The starting design is an antibody Fv whose CDR-H3 lies across the active-site face of a thioredoxin from the Patescibacteria group. Both structures and effects on binding come from computational prediction, with no laboratory test behind them.

Target: MSLAVTSSNFSQEVLEFSGYVLVDFWANWCGPCQMLTPVIEEIEKENKVKVVKVDIDKDSQLAQKYNVNSIPTVLIFKNGQLQKNIIGFHSKQEYLSSISST

Starting design: VH: QVQLQESGPGLVKPSETLSLTCTVSGGSVSRDLFSWIRQPPGKGLEWIGYIFYGEPTNYNPSLKSRVTISVDTAKNQFSLNLNSVTAADTAVYYCAREDADPVSILDPHNAMDVWGQGTPVTVSS VL: DIVMTQSPLSLPVTPGEPASMSCRSSQSYGDENGKASLDWYLQKPGQSPQLLIYLVSNRASGVSDRFSGSGSGTNFTLKISRVEAEDVGVYYCMQFIDLLFTFGPGTKVDIK

Computed backbone of the complex, before any changes:
């Protein structure tokens, strides 16, 4: 189960982390978001990439801050710096390509 | 426009395998969520399983041990195999599609908005 | 396991009068913003199911404003403000929770 983050721990878990972090913006009512969960968990398990999840119904401030207007959206950070903004459901390989190219 | 058409034999003997195919047109079997659903005579709808982005991902727990869903991307089709059938598996079988596009936070949508016509299957000696 | 129930299972109606039916889920999922994965489908006699309401209260394209959905938590309601003969059929609620689709047993609406 990937770590849930809010505005209160986002800096610690994402901005201050050394390495890659995938930030998955989602909601329970979002079908494609639920479908993305096993893909993201597989990426975390197999590639030792940190994954965190932001429930937009519990904390809308992060979605506003990063201009997330549709879900799922995955933001890829490296050493606390935003690298990519990937909108919609994508395959595991597409996320892995984005990590290796950044 | 996405359209769905179920096909397969209408009669299957007990203990054999039920095999059905759904042909997708106006869209791609690799892009959306596609489900198999069935309806026994005079009864309600029962979800069987789905594929998502061309991969079978989940099955109804009550049927999981007997069900396999497969995909043929070259033919733009997905198929249902249900093993060891009994009279309880007599039903109309539907395929259905849900759009997997990103969901707007302010104006969201998800739903099974395209259904096939259904294909009746009888399990009988 | 998620169990969906619907009430009543049979609903005789008189054209021109209002009608109401309910759907209940065994599990409550977050709907702090009034959104939940709860859809309503109508299956008219001899037809495939068709989408009526999605995400509790949103009418699908082409659906009359006589239909309205509401609810939260585990309890959801579909209302028809004035029943017409074309509304005859079976109404199913459905949820997508824990990567599973679950249909309710249906409410059969018939003209008296």
């Amino acid at each position: 189960m990937s770590l849930a983050v809010t505005s209160s721990n986002f800096s610690q878990e994402v901005l201050e982390f050394s390495g890659y972090v995938l930030v998955d913006f989602w909601a329970n009512w979002c079908g494609p978001c639920q479908m993305l969960t096993p893909v993201i968990e597989e990426i975390e398990k197999e590639n030792k990439v940190k994954v965190v999840k932001v429930d937009i119904d519990k904390d809308s401030q992060l979605a506003q801050k990063y201009n997330v207007n549709s879900i799922p959206t995955v933001l890829i950070f490296k050493n606390g710096q935003l690298q990519k903004n990937i909108i919609g459901f994508h395959s595991k390989q597409e996320y892995l390509s984005s990590i290796s190219s950044t | 426009q996405v359209q769905l058409q179920e096909s397969g034999p209408g009669l299957v003997k007990p203990s054999e395998t039920l095999s059905l195919t759904c042909t997708v047109s106006g869209g791609s079997v690799s892009r959306d969520l596609f489900s198999w659903i069935r309806q026994p005579p005079g009864k309600g709808l029962e979800w069987i399983g789905y594929i998502f982005y061309g991969e079978p991902t989940n099955y109804n727990p009550s049927l999981k041990s007997r069900v396999t869903i497969s995909v043929d991307t070259a033919k733009n089709q997905f198929s249902l195999n249900l093993n060891s059938v009994t009279a309880a598996d007599t039903a109309v079988y539907y395929c259905a599609r849900e759009d997997a596009d990103p969901v707007s936070i302010l104006d969201p949508h998800n739903a099974m908005d395209v259904w096939g016509q259904g294909t009746p299957v009888t399990v009988s000696s | 396991d998620i169990v969906m129930t619907q009430s009543p299972l049979s609903l005789p109606v008189t054209p021109g009068e209002p009608a109401s039916m309910s759907c209940r889920s065994s599990q409550s999922y977050g709907d702090e913003n009034g959104k939940a994965s709860l859809d309503w489908y109508l299956q008219k006699p001899g037809q495939s199911p068709q989408l009526l309401i999605y995400l509790v209260s949103n009418r699908a394209s082409g659906v009359s404003d006589r239909f309205s959905g509401s609810g939260s938590g585990t309890n959801f309601t579909l209302k028809i403000s004035r029943v017409e003969a074309e509304d005859v059929g079976v109404y199913y609620c459905m949820q997508f929770i824990d990567l599973l689709f679950t249909f309710g047993p249906g409410t059969k609406v018939d003209i008296k």

Numbering runs sequentially along each chain. Binder residues are marked VH or VL, and all others belong to the target.

VH Val103 packs against Trp29, Cys30 and Pro32 and forms a main-chain hydrogen bond with Ile71. VH Ile105 pairs its backbone with Asn69 and touches Ile56 and the loop from Val68 to Ile71. VH Leu33, Tyr50 and Phe52 gather around the helical Met35, with VH Phe52 and Tyr53 reaching Phe89. CDR-L3 covers Gln34 and Met35, while VH Pro108 and VL Lys35 and Leu55 meet Trp29. This design is the first reference, and each new design is built on and compared with the best so far.

Modeling suggests that, with VH V103F, the binder loses affinity. The phenylalanine keeps the valine's contacts with Trp29, Cys30, Pro32 and Ile71, but nearby VH Ile105 loses Val68. The ring may be too bulky to let the loop settle.

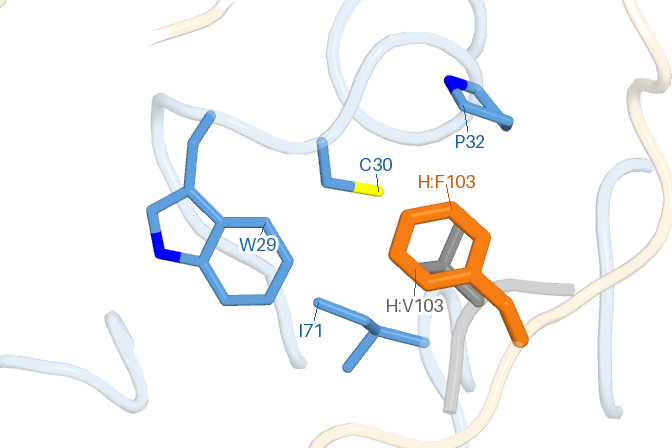
VH V103F beside target Trp29, Cys30, Pro32 and Ile71, with the old side chain gray, the new one orange and target residues blue. These views use one predicted model apiece and draw its polar contacts as dashes; some don't hold up in repeat predictions, and the text doesn't count them.

For VH Y50F+V103I+P108A, the model expects binding to fall. VH Phe50 and Ile103 keep their predecessors' contacts, but VH Ala108 only grazes Trp29, and VH Leu33 leaves Met35. New contacts from VL Asp31 to Asp57 and VL Asp98 to Gln34 do not compensate. Thinner cover on Trp29 is one possible cause among several.

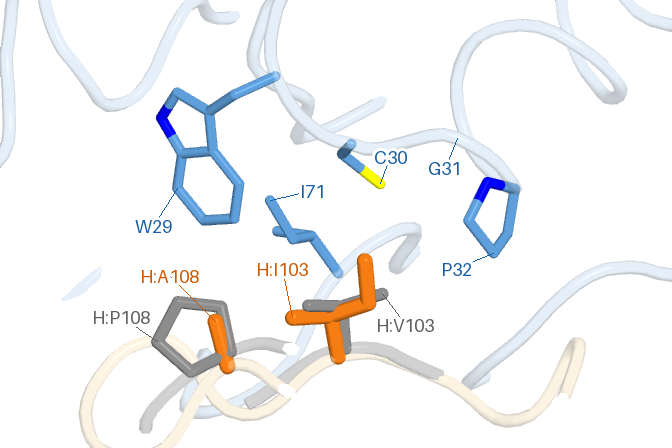
VH V103I and P108A near target Trp29, Cys30, Pro32 and Ile71.

Next to the reference, the VL L99G variant is predicted to bind worse. The leucine in CDR-L3 packs against Gln34 and Met35, whereas glycine merely brushes Gln34, and VH Val103 also loses Cys30. Removing the side chain probably leaves this part of the helix poorly covered.

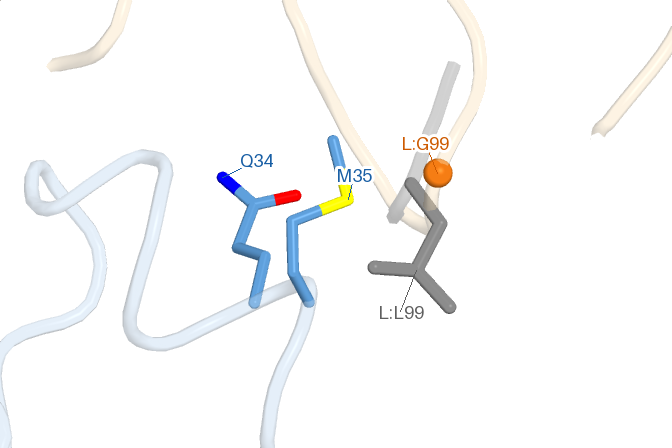
VL L99G beside target Gln34 and Met35.

Assuming the binder acquires VH Y50V+P108R+N110L, the modeled complex is far less stable. No reliable pose emerges, so the new contacts are unknown. The changes shrink a Met35 partner, put a long charged side chain where proline met Trp29, and replace an asparagine at the edge of the active site. Any of them could be responsible.

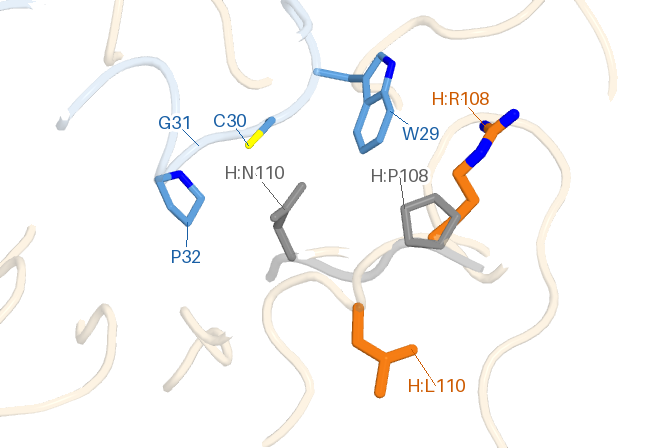
VH N110L and P108R with target Trp29, Cys30, Gly31 and Pro32.

The thing to know about VH F34W with VL N33D+K35R is that it leaves the predicted interaction about the same. VH position 34 makes no steady target contact in either form, and VL Arg35 lies against Trp29 as the lysine did. VL Asp33 trades a hydrogen bond to Asp57 for a nearby like charge, while VL Tyr29 gains Asn28. The expected repulsion is apparently small or offset.

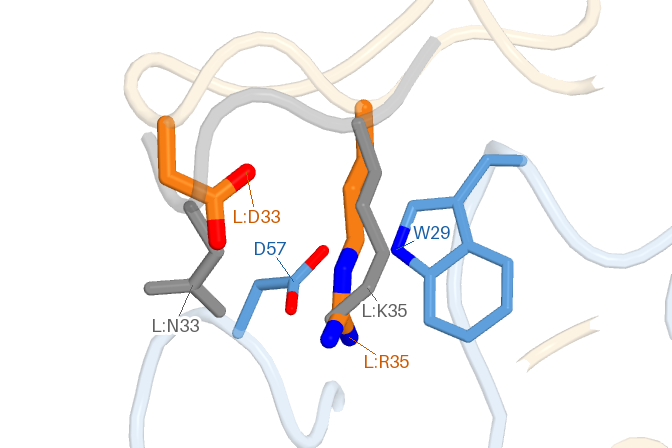
VL K35R and N33D near target Trp29 and Asp57.

Variant VH D101G+P102N with VL I97T is predicted to be strongly affinity-lowering. VH Gly101 gains a main-chain hydrogen bond with Phe89, but VH Asn102 makes only glancing contacts where the proline packed on Ile87 and Gly88. VL Thr97 hardly reaches Gln34. Losing a proline and adding a glycine may leave CDR-H3 too flexible.

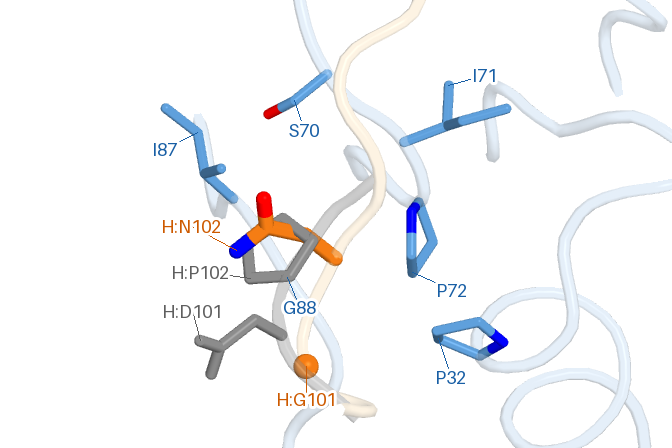
VH P102N and D101G near target Pro32, Ile71, Ile87 and Gly88.

With VH F52I+Y53H and VL F96V, modeling suggests a large loss of affinity, and the binder cannot be placed with confidence. Three large aromatic side chains are replaced together: VH Phe52 on Met35 and Phe89, VH Tyr53 on Phe89, and VL Phe96 on Gly31, Gln34 and Met35. The smaller replacements plausibly cover too little of this mostly nonpolar surface.

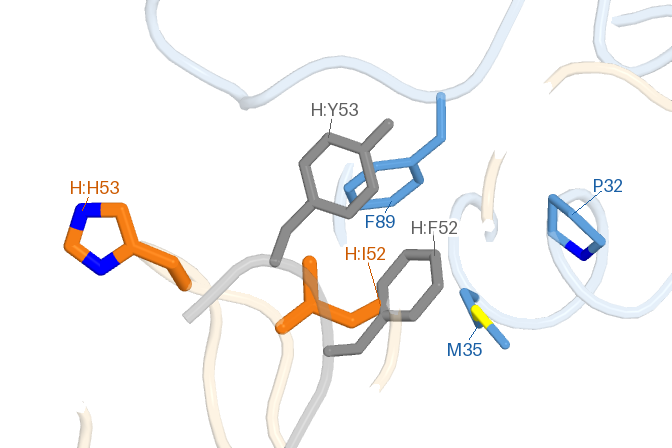
VH F52I and Y53H with target Pro32, Met35 and Phe89.

For VH P102T+S104T with VL I97S, the model expects binding to fall sharply and offers no dependable pose. In the reference, VH Ser104 touches the target only lightly and VL Ile97 has no steady contact. Suspicion again falls on losing VH Pro102 against Ile87 and Gly88, although both designs that replace it also alter VL Ile97.

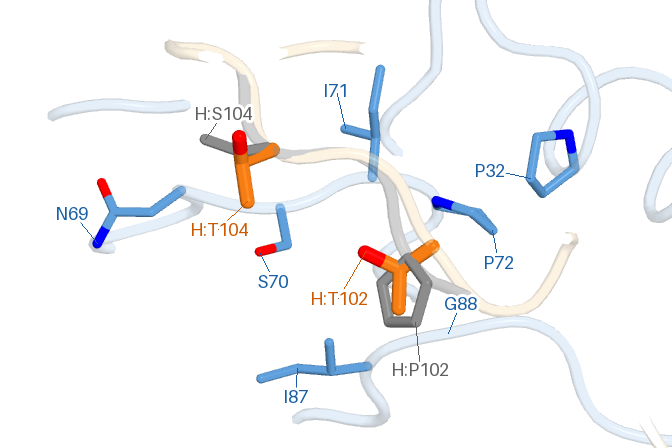
VH P102T and S104T with target Asn69, Ser70, Ile87 and Gly88.

Set against the reference, the VH A100W variant is predicted to bind about equally well. The alanine scarcely reaches Pro32, while tryptophan spreads over Gly31, Pro32 and Met35. However, VH Leu33 and VL Phe96 both lose Met35, so the indole seems to replace existing packing as much as it adds any.

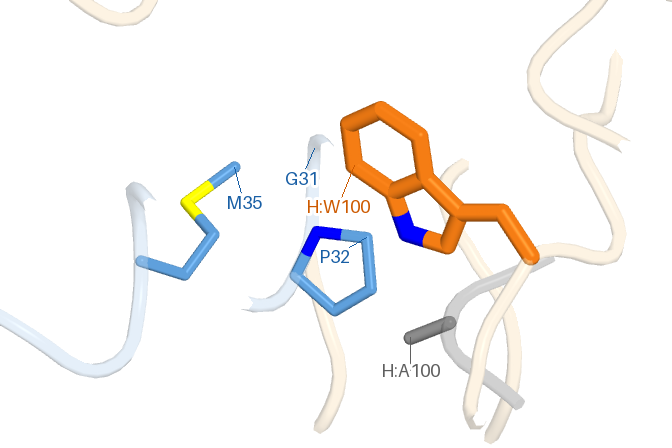
VH A100W beside target Gly31, Pro32 and Met35.

If the binder takes on VL L99Y, the computed complex is less stable. The tyrosine still packs on Gln34 and hydrogen-bonds to its backbone, but it gives up Met35, as does VH Leu33. Like the glycine result, this suggests that reaching Met35 is an important job of this position. None of the changes so far is carried forward.

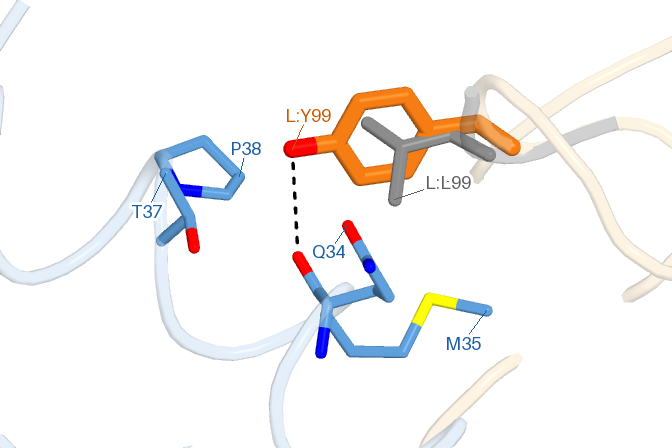
VL L99Y near target Gln34, Met35, Thr37 and Pro38.

The main point about VH P56Y+A100W with VL G34E is that it strengthens the predicted interaction. In CDR-H2, VH Pro56 has no steady contact, whereas tyrosine reaches Met35, Val39 and Phe89. VH Trp100 makes the same trade around Met35 as before, and VL Glu34 finds no steady partner. Since the tryptophan alone is neutral, the tyrosine's added hydrophobic packing is the likeliest explanation, though it is not tested separately. This design becomes the reference.

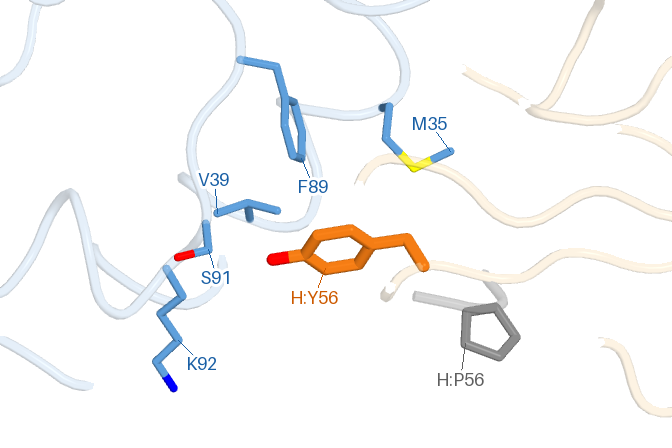
VH P56Y near target Met35, Val39 and Phe89, with the old binder laid onto the new pose.

Variant VH Y53R comes out of the model as affinity-enhancing. In the current reference, the tyrosine packs on Phe89 and His90 and hydrogen-bonds to Glu94 and the Phe89 backbone. Arginine keeps the backbone bond and forms a salt bridge with Glu94. VH Asp101 also gains Pro32, while VH Tyr56 loses Val39 and VH Pro108 loses Trp29. Charge pairing appears to outweigh the lost packing, and the change joins the reference.

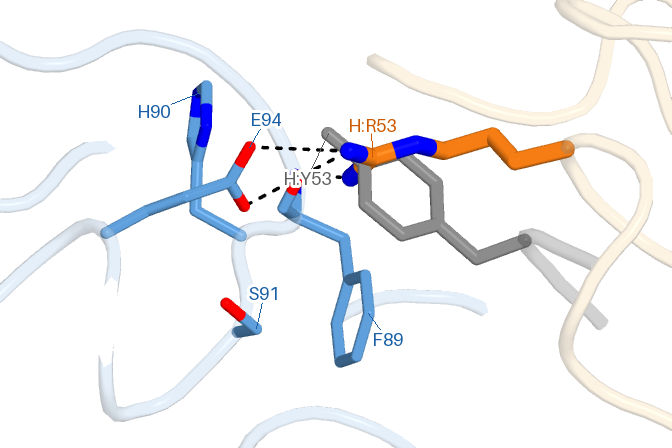
VH Y53R near target Phe89, His90 and Glu94.

Modeling indicates that, upon VH R53M+W100A+V103E, the binder loses much of its affinity. VH Met53 touches Phe89 without the arginine's polar bonds, and VH Ala100 only skims Met35. VH Glu103 loses the active-site packing and the Ile71 hydrogen bond, keeping just a slight contact with Ser70. The whole pose shifts. A carboxylate is probably ill suited to the nonpolar site the valine fills, but the other two changes may share the blame.

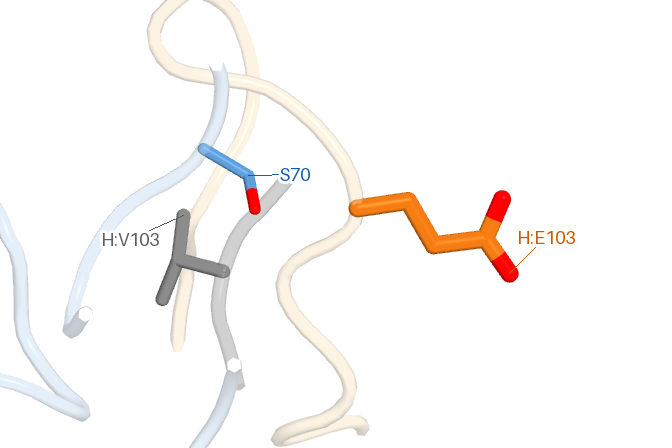
VH V103E near target Ser70, with the old binder laid onto the new pose.

For VH R53F+D101N+V103M, binding is expected to drop. VH Phe53 packs on Phe89 and His90 but cannot supply the salt bridge or the backbone bond. VH Asn101 keeps the aspartate's hydrogen bond to Phe89 and loses Pro32, while VH Met103 retains the valine's contacts. The decline is consistent with a preference for arginine at VH position 53, without isolating it.

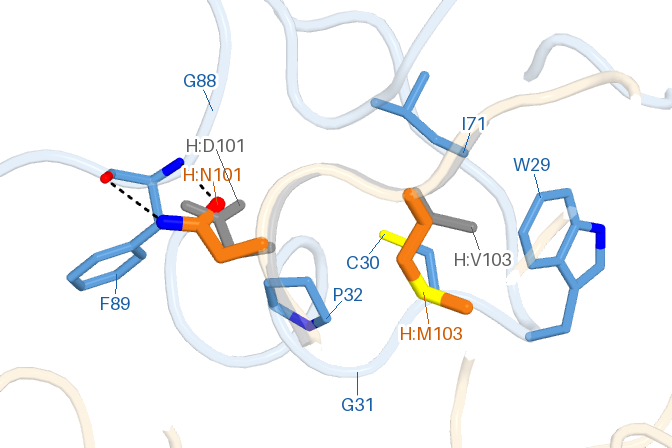
VH V103M and D101N near target Trp29, Pro32, Ile71 and Phe89.

Compared with the reference, the VH V103A variant binds worse in the model. Alanine preserves the Ile71 hydrogen bond and the Trp29 contact but falls short of Cys30 and Pro32, and neighboring contacts rearrange. With both alanine and phenylalanine unfavorable on their own, the site seems to suit a side chain of about valine's size.

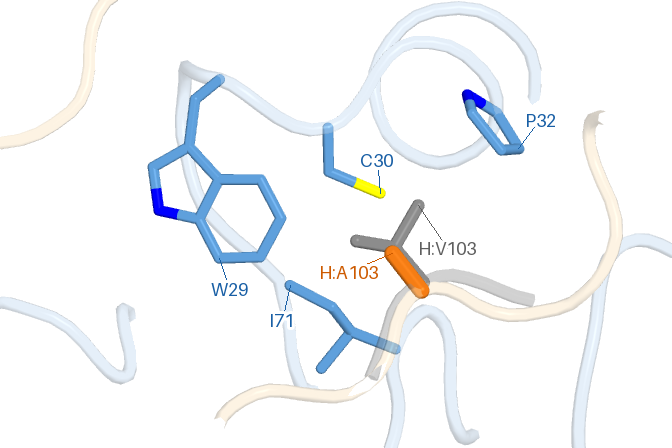
VH V103A beside target Trp29, Cys30, Pro32 and Ile71.

Given VL A36D+L55H+L99F, the complex is predicted to be about as stable as before. VL position 36 stays on the fringe of Trp29, and VL His55 packs against that ring where the leucine now only brushes it. VL Phe99 holds both Gln34 and Met35, which may be why it is tolerated here when glycine and tyrosine fare poorly. The reference is unchanged.

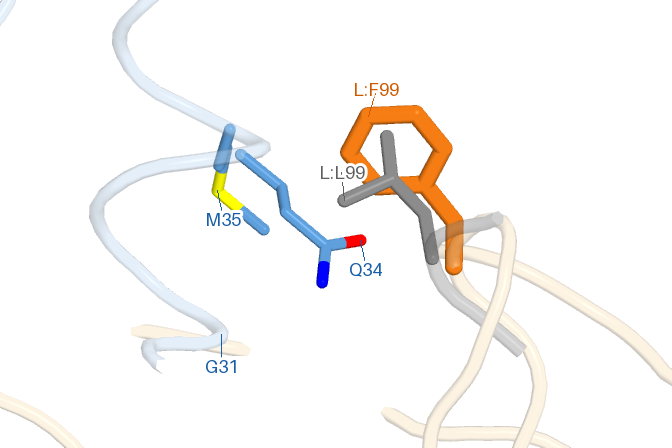
VL L99F beside target Gly31, Gln34 and Met35.

What matters about VL Y29Q+A36T+L55F is that it strengthens the modeled interaction. In CDR-L1, VL Gln29 keeps the tyrosine's packing on Trp29 and adds hydrogen bonding with Asn28, involving the backbone of each. VL Thr36 and Phe55 remain at the margin of Trp29, and VH Tyr56 loses Met35. The new polar bonds are the most visible explanation, though the three changes are not separated. All three are kept.

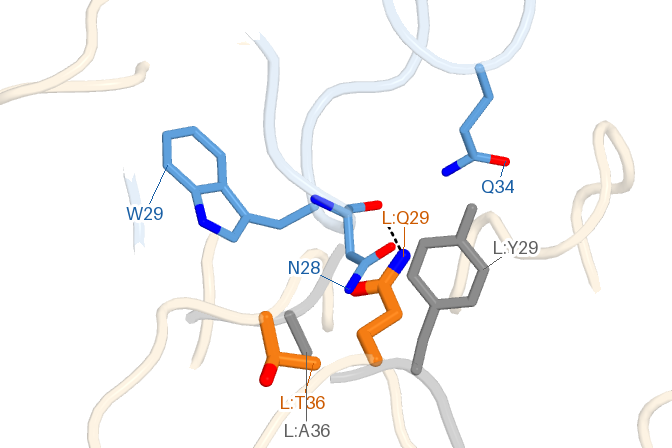
VL Y29Q and A36T near target Asn28, Trp29 and Gln34.

That design is the best overall, with a confidently modeled interface and much stronger predicted binding than the start. It carries VH Y53R+P56Y+A100W and VL Y29Q+G34E+A36T+L55F.

Final design: VH: QVQLQESGPGLVKPSETLSLTCTVSGGSVSRDLFSWIRQPPGKGLEWIGYIFRGEYTNYNPSLKSRVTISVDTAKNQFSLNLNSVTAADTAVYYCAREDWDPVSILDPHNAMDVWGQGTPVTVSS VL: DIVMTQSPLSLPVTPGEPASMSCRSSQSQGDENEKTSLDWYLQKPGQSPQLLIYFVSNRASGVSDRFSGSGSGTNFTLKISRVEAEDVGVYYCMQFIDLLFTFGPGTKVDIK

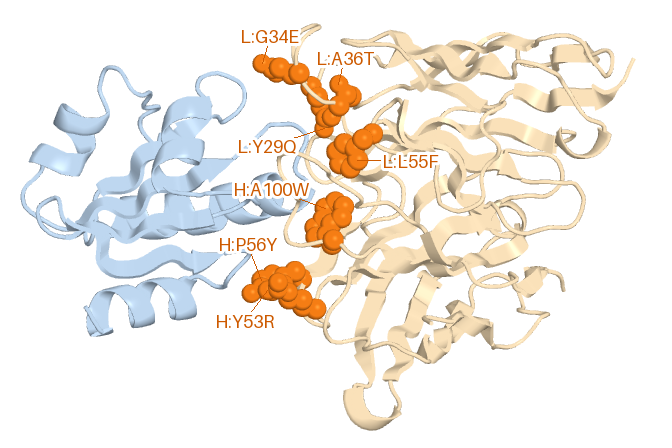
The final complex, with the target pale blue, the binder pale orange and side chains that differ from the start as orange spheres.

The predictions favor a CDR-H3 that pairs its backbone with Ile71 and Asn69 and places a compact hydrophobic side chain against Trp29, Cys30 and Pro32. Valine at VH 103 fares best of those tried. VH Pro102 beside Ile87 looks worth keeping, and VH Ile105 makes broad contacts but is never varied.

Around that loop, they favor nonpolar cover on Met35 and Phe89, supplied by aromatics at VH 50, 52 and 56 and by leucine, or possibly phenylalanine, at VL 99. Tryptophan fits at VH 100 but brings no gain alone. At the edges, the model prefers arginine at VH 53 and, less certainly, glutamine at VL 29 beside Asn28. The arginine keeps its bond to the Phe89 backbone in the final complex, although the Glu94 salt bridge is not evident there. VL Glu34 ends up near the like charge of Asp57 and has no demonstrated benefit.

The predictions argue against much larger, smaller or charged side chains at VH 103, replacements at VL 99 that miss Met35, loosening CDR-H3 at positions 101 and 102, and shrinking several aromatics around Met35 and Phe89 at once.